Review of a nanobody design against an ANTAR domain-containing protein

The site on this ANTAR domain-containing protein, from a Dehalococcoidia bacterium, posed a problem of mixed chemistry. Its largely helical surface set leucine, valine and methionine among polar and charged side chains, so a binder had to cover greasy patches while accommodating neighbours that prefer water.

Target sequence: MKGNTEPRTTETGRLMTTDDLLQALNQVTSTADARALLSRAMRVTGARQHRQLQLSELVQMCEALAVEGGAIQKVAEEIAMSALRD

Starting nanobody: QVQLVESGGGSAQPGGSLRLSCAVSGSISNIDIAGWFRQAPGKQRELVARIVLSLGVANYADSVKGRFTISRDNGWNTVYLQSNSLKPEDSAVYYCNVNKRIPGTDSFDAYWGQGTQVTVSS

In silico complex, binder last:
């Protein structure tokens, strides 16, 4: 359940969707680039749009995004580290 | 098809250190998360530390944060747990674990070692 929680910041928001990843990426790159990066990562990992990502699935998405380097890599690493807290 | 062999367990005095190792062999492609868990007699198995192998990012149980460090070698064939400032409460059987992603799915196979005993005298 994702009531009033933000991605990566609360216990109740720990399971992210691909929309949550898009929002995080959009903070460091354009919306068009964020969508392209997310789409490529989903093709590589098999993750489905708008579904809650299981831990291994989220980690794989983060690995695929981290290949981009720079700000994208940093965002991906922060998300993956937060997901391991459980 | 994945074999995990823990080593480095044994006895320590309070305040001492042990370095646990987990040798990972076999069909190791697509292993993405490695971790250490522990179980004391009469208690549930609990997470100690996890690492994303490709990224090197790690997280820890609150009870070991600042005292234990998970790491891996360059080839990801060995995962370590450096356990410092040991307390009697750290006494348990320590298990290495890896998750291997099943290609083309959102599922994984979990693999576990047989465990290594850590005993910290009181």
């Amino acid at each position: 359940m994702k009531g009033n929680t933000e991605p990566r910041t609360t216990e109740t928001g720990r399971l992210m969707t691909t929309d949550d990843l898009l929002q995080a990426l959009n903070q460091v790159t354009s919306t068009a680039d964020a969508r392209a990066l997310l789409s490529r990562a989903m093709r590589v990992t098999g993750a489905r749009q708008h579904r809650q990502l299981q831990l291994s699935e989220l980690v794989q998405m983060c690995e695929a995004l981290a290949v981009e380097g720079g700000a994208i890599q940093k965002v991906a690493e922060e998300i993956a580290m937060s997901a391991l807290r459980d | 098809q994945v074999q995990l062999v823990e080593s480095g367990g044994g006895s320590a005095q309070p305040g001492g250190s042990l370095r646990l190792s987990c040798a990972v062999s076999g069909s190791i492609s697509n292993i993405d998360i490695a971790g250490w868990f522990r179980q004391a007699p009469g208690k549930q198995r609990e997470l100690v530390a996890r690492i994303v192998l490709s990224l090197g990012v790690a997280n820890y149980a609150d009870s070991v944060k600042g005292r234990f460090t998970i790491s891996r070698d360059n080839g990801w064939n060995t995962v370590y747990l450096q356990s410092n400032s040991l307390k009697p409460e750290d006494s348990a059987v320590y298990y290495c674990n890896v998750n291997k992603r099943i290609p083309g799915t959102d599922s994984f196979d979990a693999y576990w070692g047989q465990g290594t005993q850590v005993t910290v005298s009181s």

Every structure here, like every gain, loss or unchanged result, was a computational estimate rather than a measurement. Residues are numbered sequentially along each chain, not by an antibody scheme.

In the starting model, the binder's CDR1 met target L55, S56 and V59. CDR2 reached from target V59 and E63 across to E77, M81, L84 and R85, while CDR3 lay by target E57 and Q60. Both chains had a leucine at position 55.

The first design made the replacement L55->E in the binder's CDR2, where the leucine rested against target E63. What came of it was a steep decline in predicted binding. The variant could not be placed reliably on the target, plausibly because one carboxylate had been set beside another, and the leucine stayed.

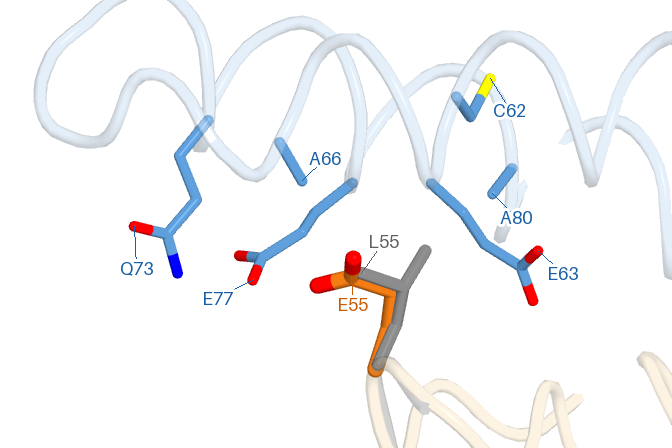
Binder L55->E laid onto the earlier pose near target E63, A66 and E77, with the old side chain gray, the new one orange and target residues blue. These views use one predicted model apiece and draw its polar contacts as dashes; some don't hold up in repeat predictions, and the text doesn't count them.

In CDR3, F108->L replaced a ring that only grazed target S56. Between the starting design and this variant, neither was clearly the better predicted binder. The leucine settled against S56, but that contact apparently added little, and it was not carried forward.

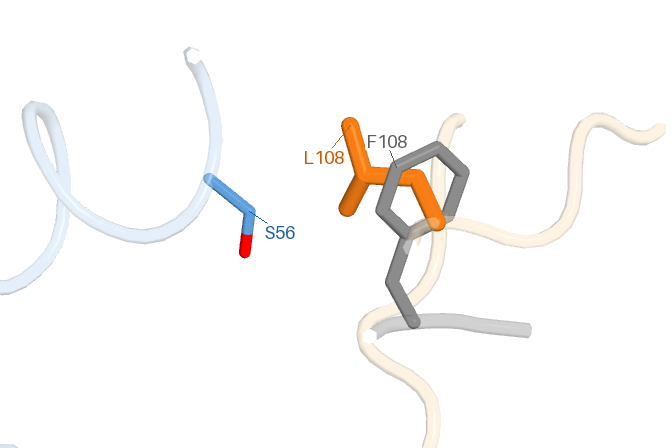
Binder F108->L beside target S56.

L55->Y put a tyrosine in place of the binder leucine lying against target E63. Predicted affinity worsened sharply. No dependable binding arrangement emerged, suggesting that the larger, stiffer side chain did not fit, and the starting design stood.

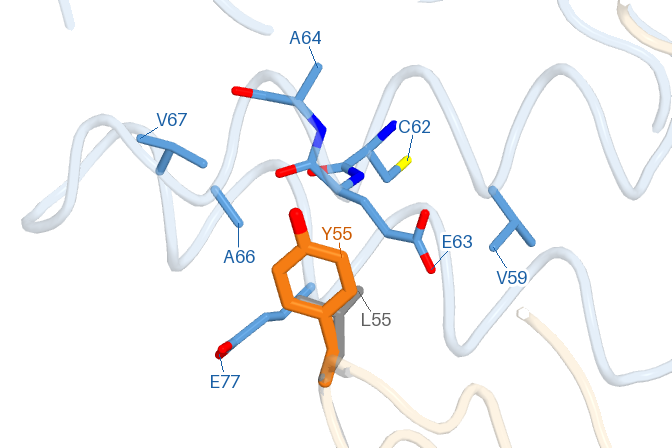
Binder L55->Y overlaid on the earlier pose, near target V59, E63 and A66.

I33->V trimmed a carbon from a CDR1 residue that touched target L55 and V59. The change seemed to do little for modelled binding. The nanobody shifted, bringing V33 against target L84, binder L47 against target D86, and binder D106 into a salt bridge with target R51. Binder R50 meanwhile lost its hydrogen bond to the L84 backbone. The gains and losses may have cancelled, and isoleucine was retained.

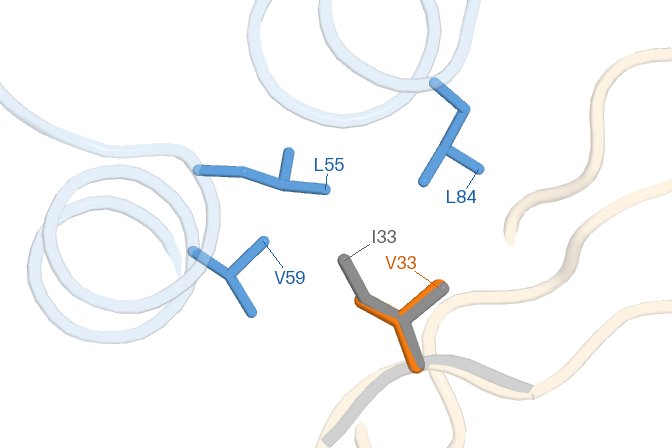
Binder I33->V with target L55, V59 and L84, the old binder laid onto the new pose.

Next door, D32->Q replaced an aspartate that hydrogen-bonded to target S56. This brought a large improvement in predicted binding. Glutamine bonded to both the side chain and the backbone of S56 and lay against S56 and target V59. Its longer reach, and an amide able to donate as well as accept hydrogen bonds, probably suited this spot. The variant became the best design so far.

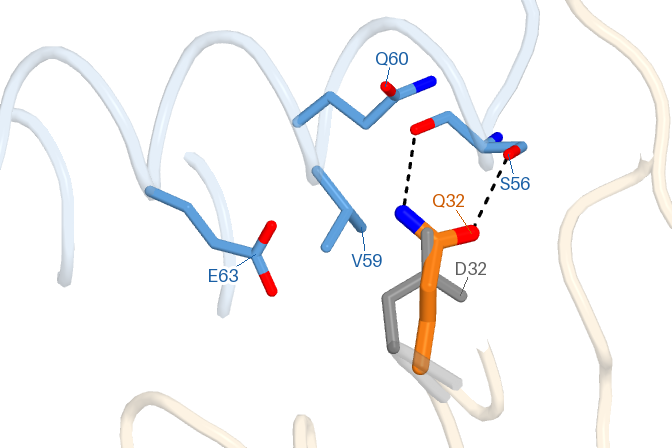
Binder D32->Q among target S56, V59, Q60 and E63.

On that background, N59->F replaced a CDR2 asparagine that bonded to the backbone of target M81 and touched L84 and R85. Of the two designs, the variant was the better predicted binder. Phenylalanine gave up the hydrogen bond but kept the other two partners, and its broad face may have covered the leucine and the arginine's hydrocarbon stem more effectively. F59 was carried forward with Q32.

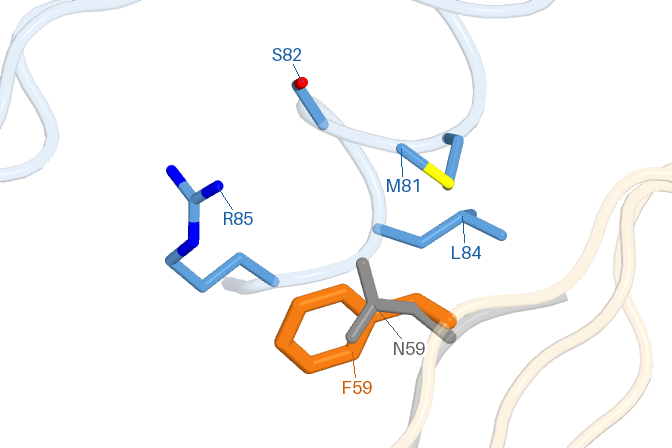
Binder N59->F beside target M81, L84 and R85.

S54->R put a positive charge where a CDR2 serine touched and hydrogen-bonded to target E63. Computed affinity held roughly level. Arginine lay against E63 with neither a hydrogen bond nor a salt bridge, so any attraction may only have repaid the lost bond. Serine stayed.

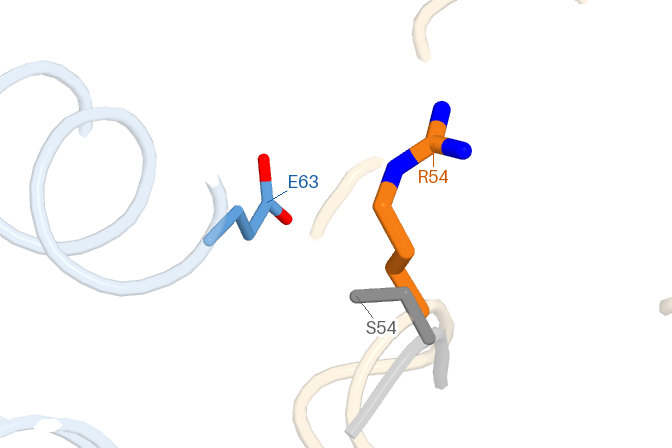
Binder S54->R next to target E63.

V57->M lengthened a CDR2 side chain seated against target E77 and M81. The change seemed to hurt predicted binding badly. The model found no trustworthy placement for the nanobody, perhaps because a space suited to compact valine could not take methionine, and the replacement was dropped.

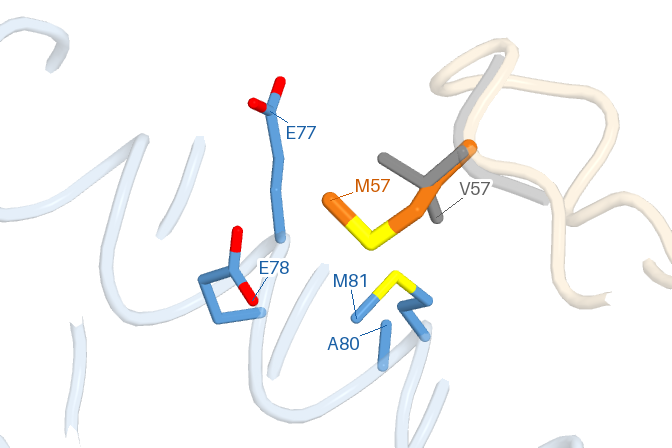
Binder V57->M superimposed on the earlier pose, with target E77, A80 and M81.

F59->E exchanged the binder ring covering target L84 and R85 for an acid. The result was a large fall in expected binding. Glutamate touched target M81, L84 and R85 and even formed a salt bridge with R85, but binder Q32 lost its backbone bond and close fit to target S56. The ion pair was apparently a poor substitute for aromatic packing, and F59 remained.

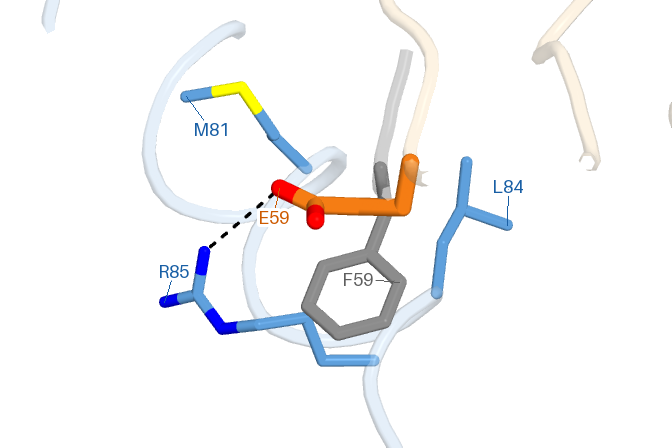
Binder F59->E with target M81, L84 and R85.

I51->F enlarged a CDR2 residue that only brushed target L84. The best design so far was predicted to bind far better than this variant. No reliable complex was obtained, so contacts could not explain the loss, although the ring may have disturbed the neighbouring binder residues R50 and V52. Isoleucine was kept.

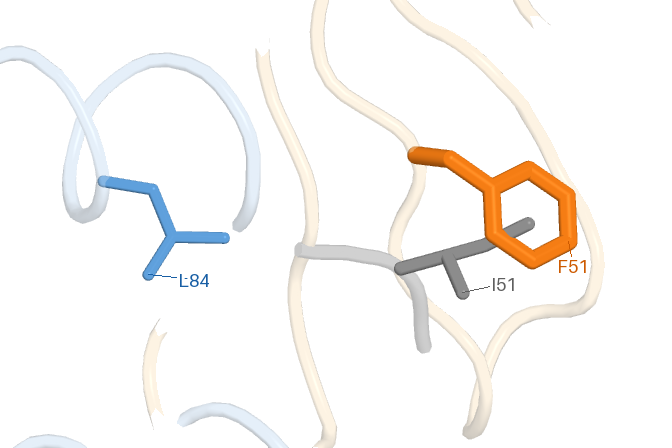
Binder I51->F near target L84.

F59->L put a smaller hydrophobic residue in place of the binder ring on target L84 and R85. Modelled affinity worsened. Leucine kept both partners, but binder Q32 lost its backbone bond and packing at target S56, and binder V52 left target V59. The ring may therefore have helped seat the wider interface, and it was retained.

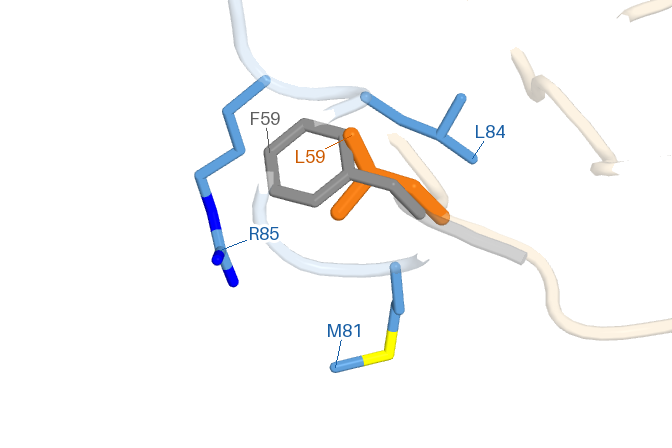
Binder F59->L alongside target M81, L84 and R85.

R50->E reversed the charge of a CDR2 residue that leaned on target L84 and hydrogen-bonded to its backbone. In the predictions, the change appeared very harmful. The complex became uncertain, probably because glutamate could not donate that bond and brought negative charge near target D86. Arginine stayed.

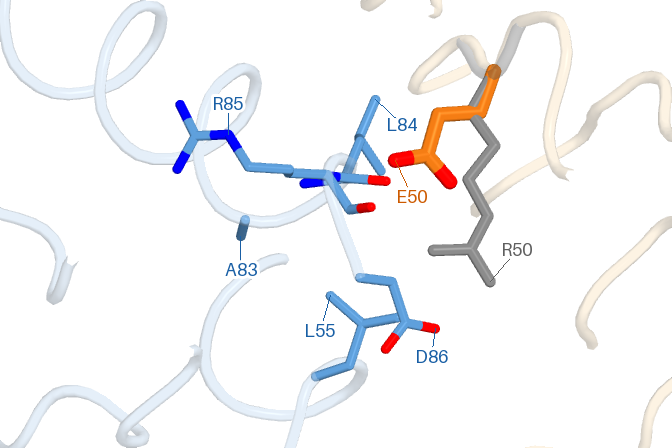
Binder R50->E laid onto the earlier pose, by target L84, R85 and D86.

Binder L55->E was then made in the design carrying Q32 and F59, where the leucine still touched target E63. It produced a severe decline in computed binding and was discarded. Again no convincing placement appeared, so the gains elsewhere seemed unable to offset the likely repulsion between acids.

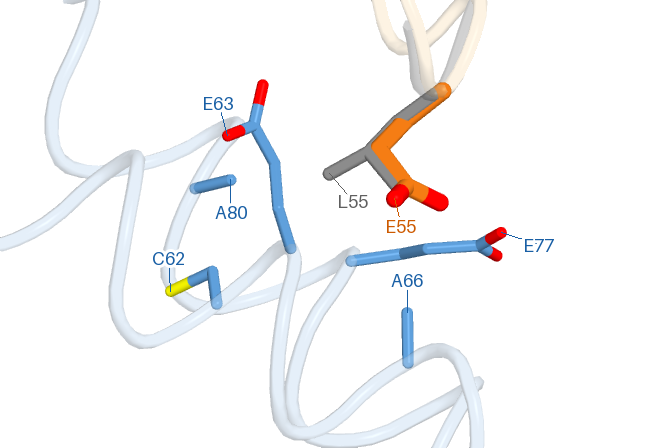
Binder L55->E overlaid on the earlier pose, among target E63, A66, E77 and A80.

A58->F added a ring to a CDR2 position in marginal contact with target M81. Of the two, the best design so far was much the stronger predicted binder, and it was kept. The variant had no well-defined position on the target, which suggested too little room for such bulk.

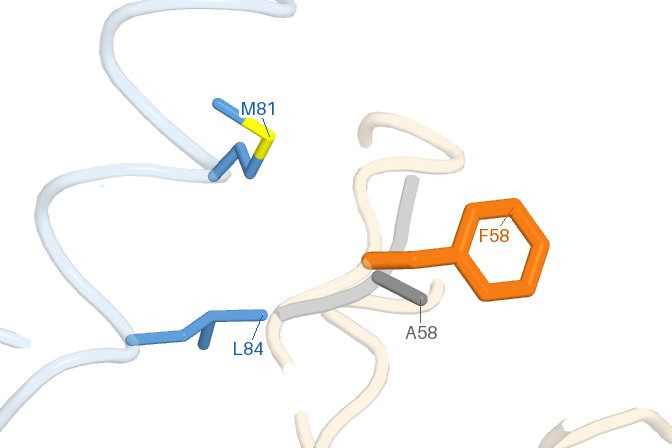
Binder A58->F set on the earlier pose, near target M81 and L84.

F108->S removed the CDR3 ring, which by this stage rested on target L55. Predicted affinity improved. Serine only skimmed target S56, so its contacts did not explain the gain. A small polar residue may have let the loop settle more easily, although the neutral result with leucine came from a different background. S108 joined Q32 and F59 in the best design so far.

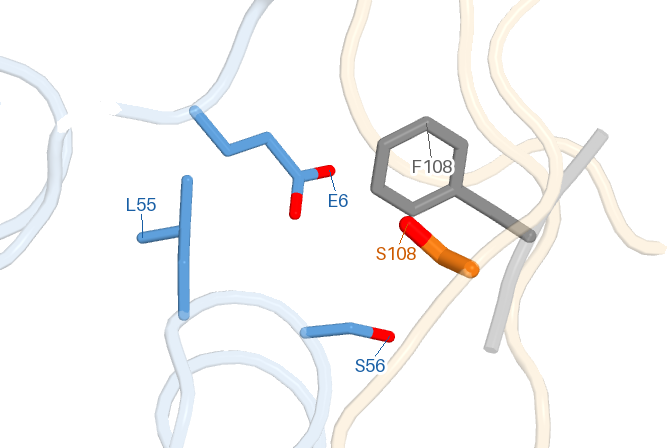
Binder F108->S with target E6, L55 and S56.

P103->L replaced a CDR3 proline that had no consistent contact with the target. The change seemed to damage modelled binding greatly. The nanobody could no longer be positioned with confidence. Proline restricts the backbone and may have held the loop in a useful shape, and it remained in the design.

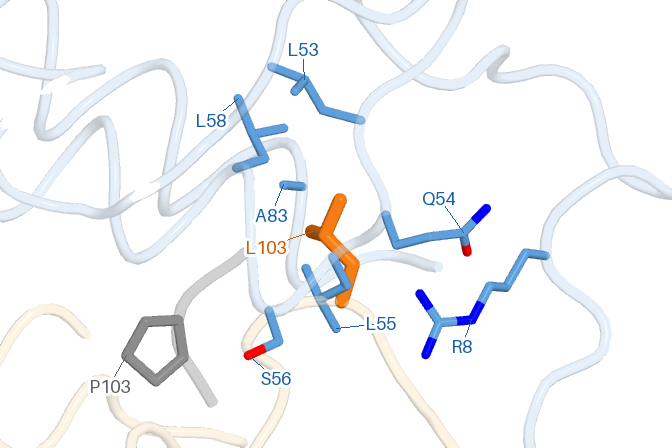
Binder P103->L superimposed on the earlier pose, near target Q54, L55 and S56.

I33->Y altered the CDR1 residue that now touched target L55, V59 and L84. What followed was a large drop in predicted binding. Tyrosine met the same residues, so the contacts alone gave no reason. Its bulk or hydroxyl may have suited this nonpolar patch less well than isoleucine or valine, and it was not kept.

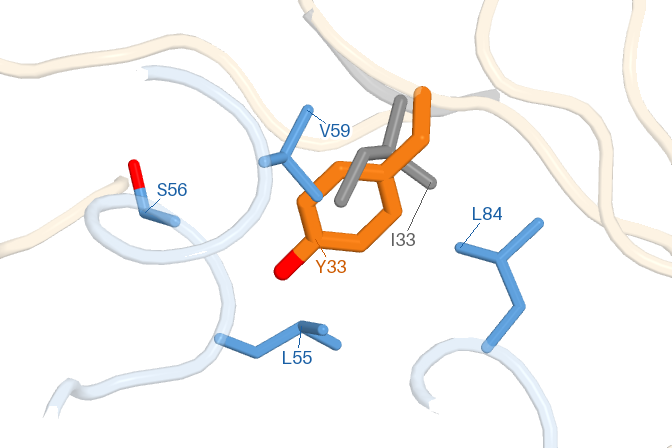
Binder I33->Y among target L55, S56, V59 and L84.

Q32->I removed the CDR1 amide that bonded to the side chain and backbone of target S56 and lay against S56 and V59. The glutamine design was the better predicted binder of the pair, and it stood. Isoleucine kept only the packing on S56, which supported the inference that this position rewarded reach and hydrogen bonding together.

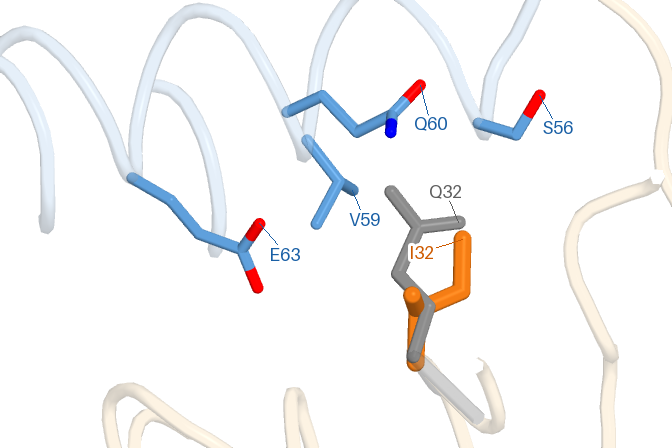
Binder Q32->I beside target S56, V59, Q60 and E63.

The best design overall carried D32->Q/N59->F/F108->S. It was predicted to bind far better than the starting nanobody, and its interface was modelled with confidence.

Final sequence: QVQLVESGGGSAQPGGSLRLSCAVSGSISNIQIAGWFRQAPGKQRELVARIVLSLGVAFYADSVKGRFTISRDNGWNTVYLQSNSLKPEDSAVYYCNVNKRIPGTDSSDAYWGQGTQVTVSS

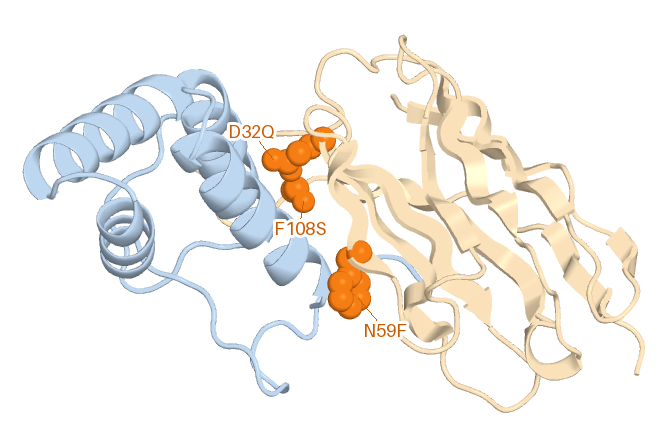
The whole final complex, with the target pale blue, the binder pale orange and the side chains that differ from the start as orange spheres.

The predictions favored a binder that covered target L55, V59 and L84 with well-fitted nonpolar groups and made hydrogen bonds alongside them. On the binder, that meant glutamine at 32 to engage target S56, a branched aliphatic residue at 33, arginine at 50 for the target L84 backbone, and phenylalanine at 59 over target L84 and R85. Binder V52, S54, L55 and V57 completed the CDR2 surface, although V52 was never varied. In CDR3, the models preferred proline at 103 and a small serine at 108, despite little direct contact from either.

The predictions disfavored acids at binder positions 50, 55 and 59, and the larger side chains tried at 33, 51, 55, 57 and 58. Placing an opposite charge beside target E63 or R85 brought no computed gain, so shape and hydrogen bonding appeared to be better guides at this site than charge pairing alone.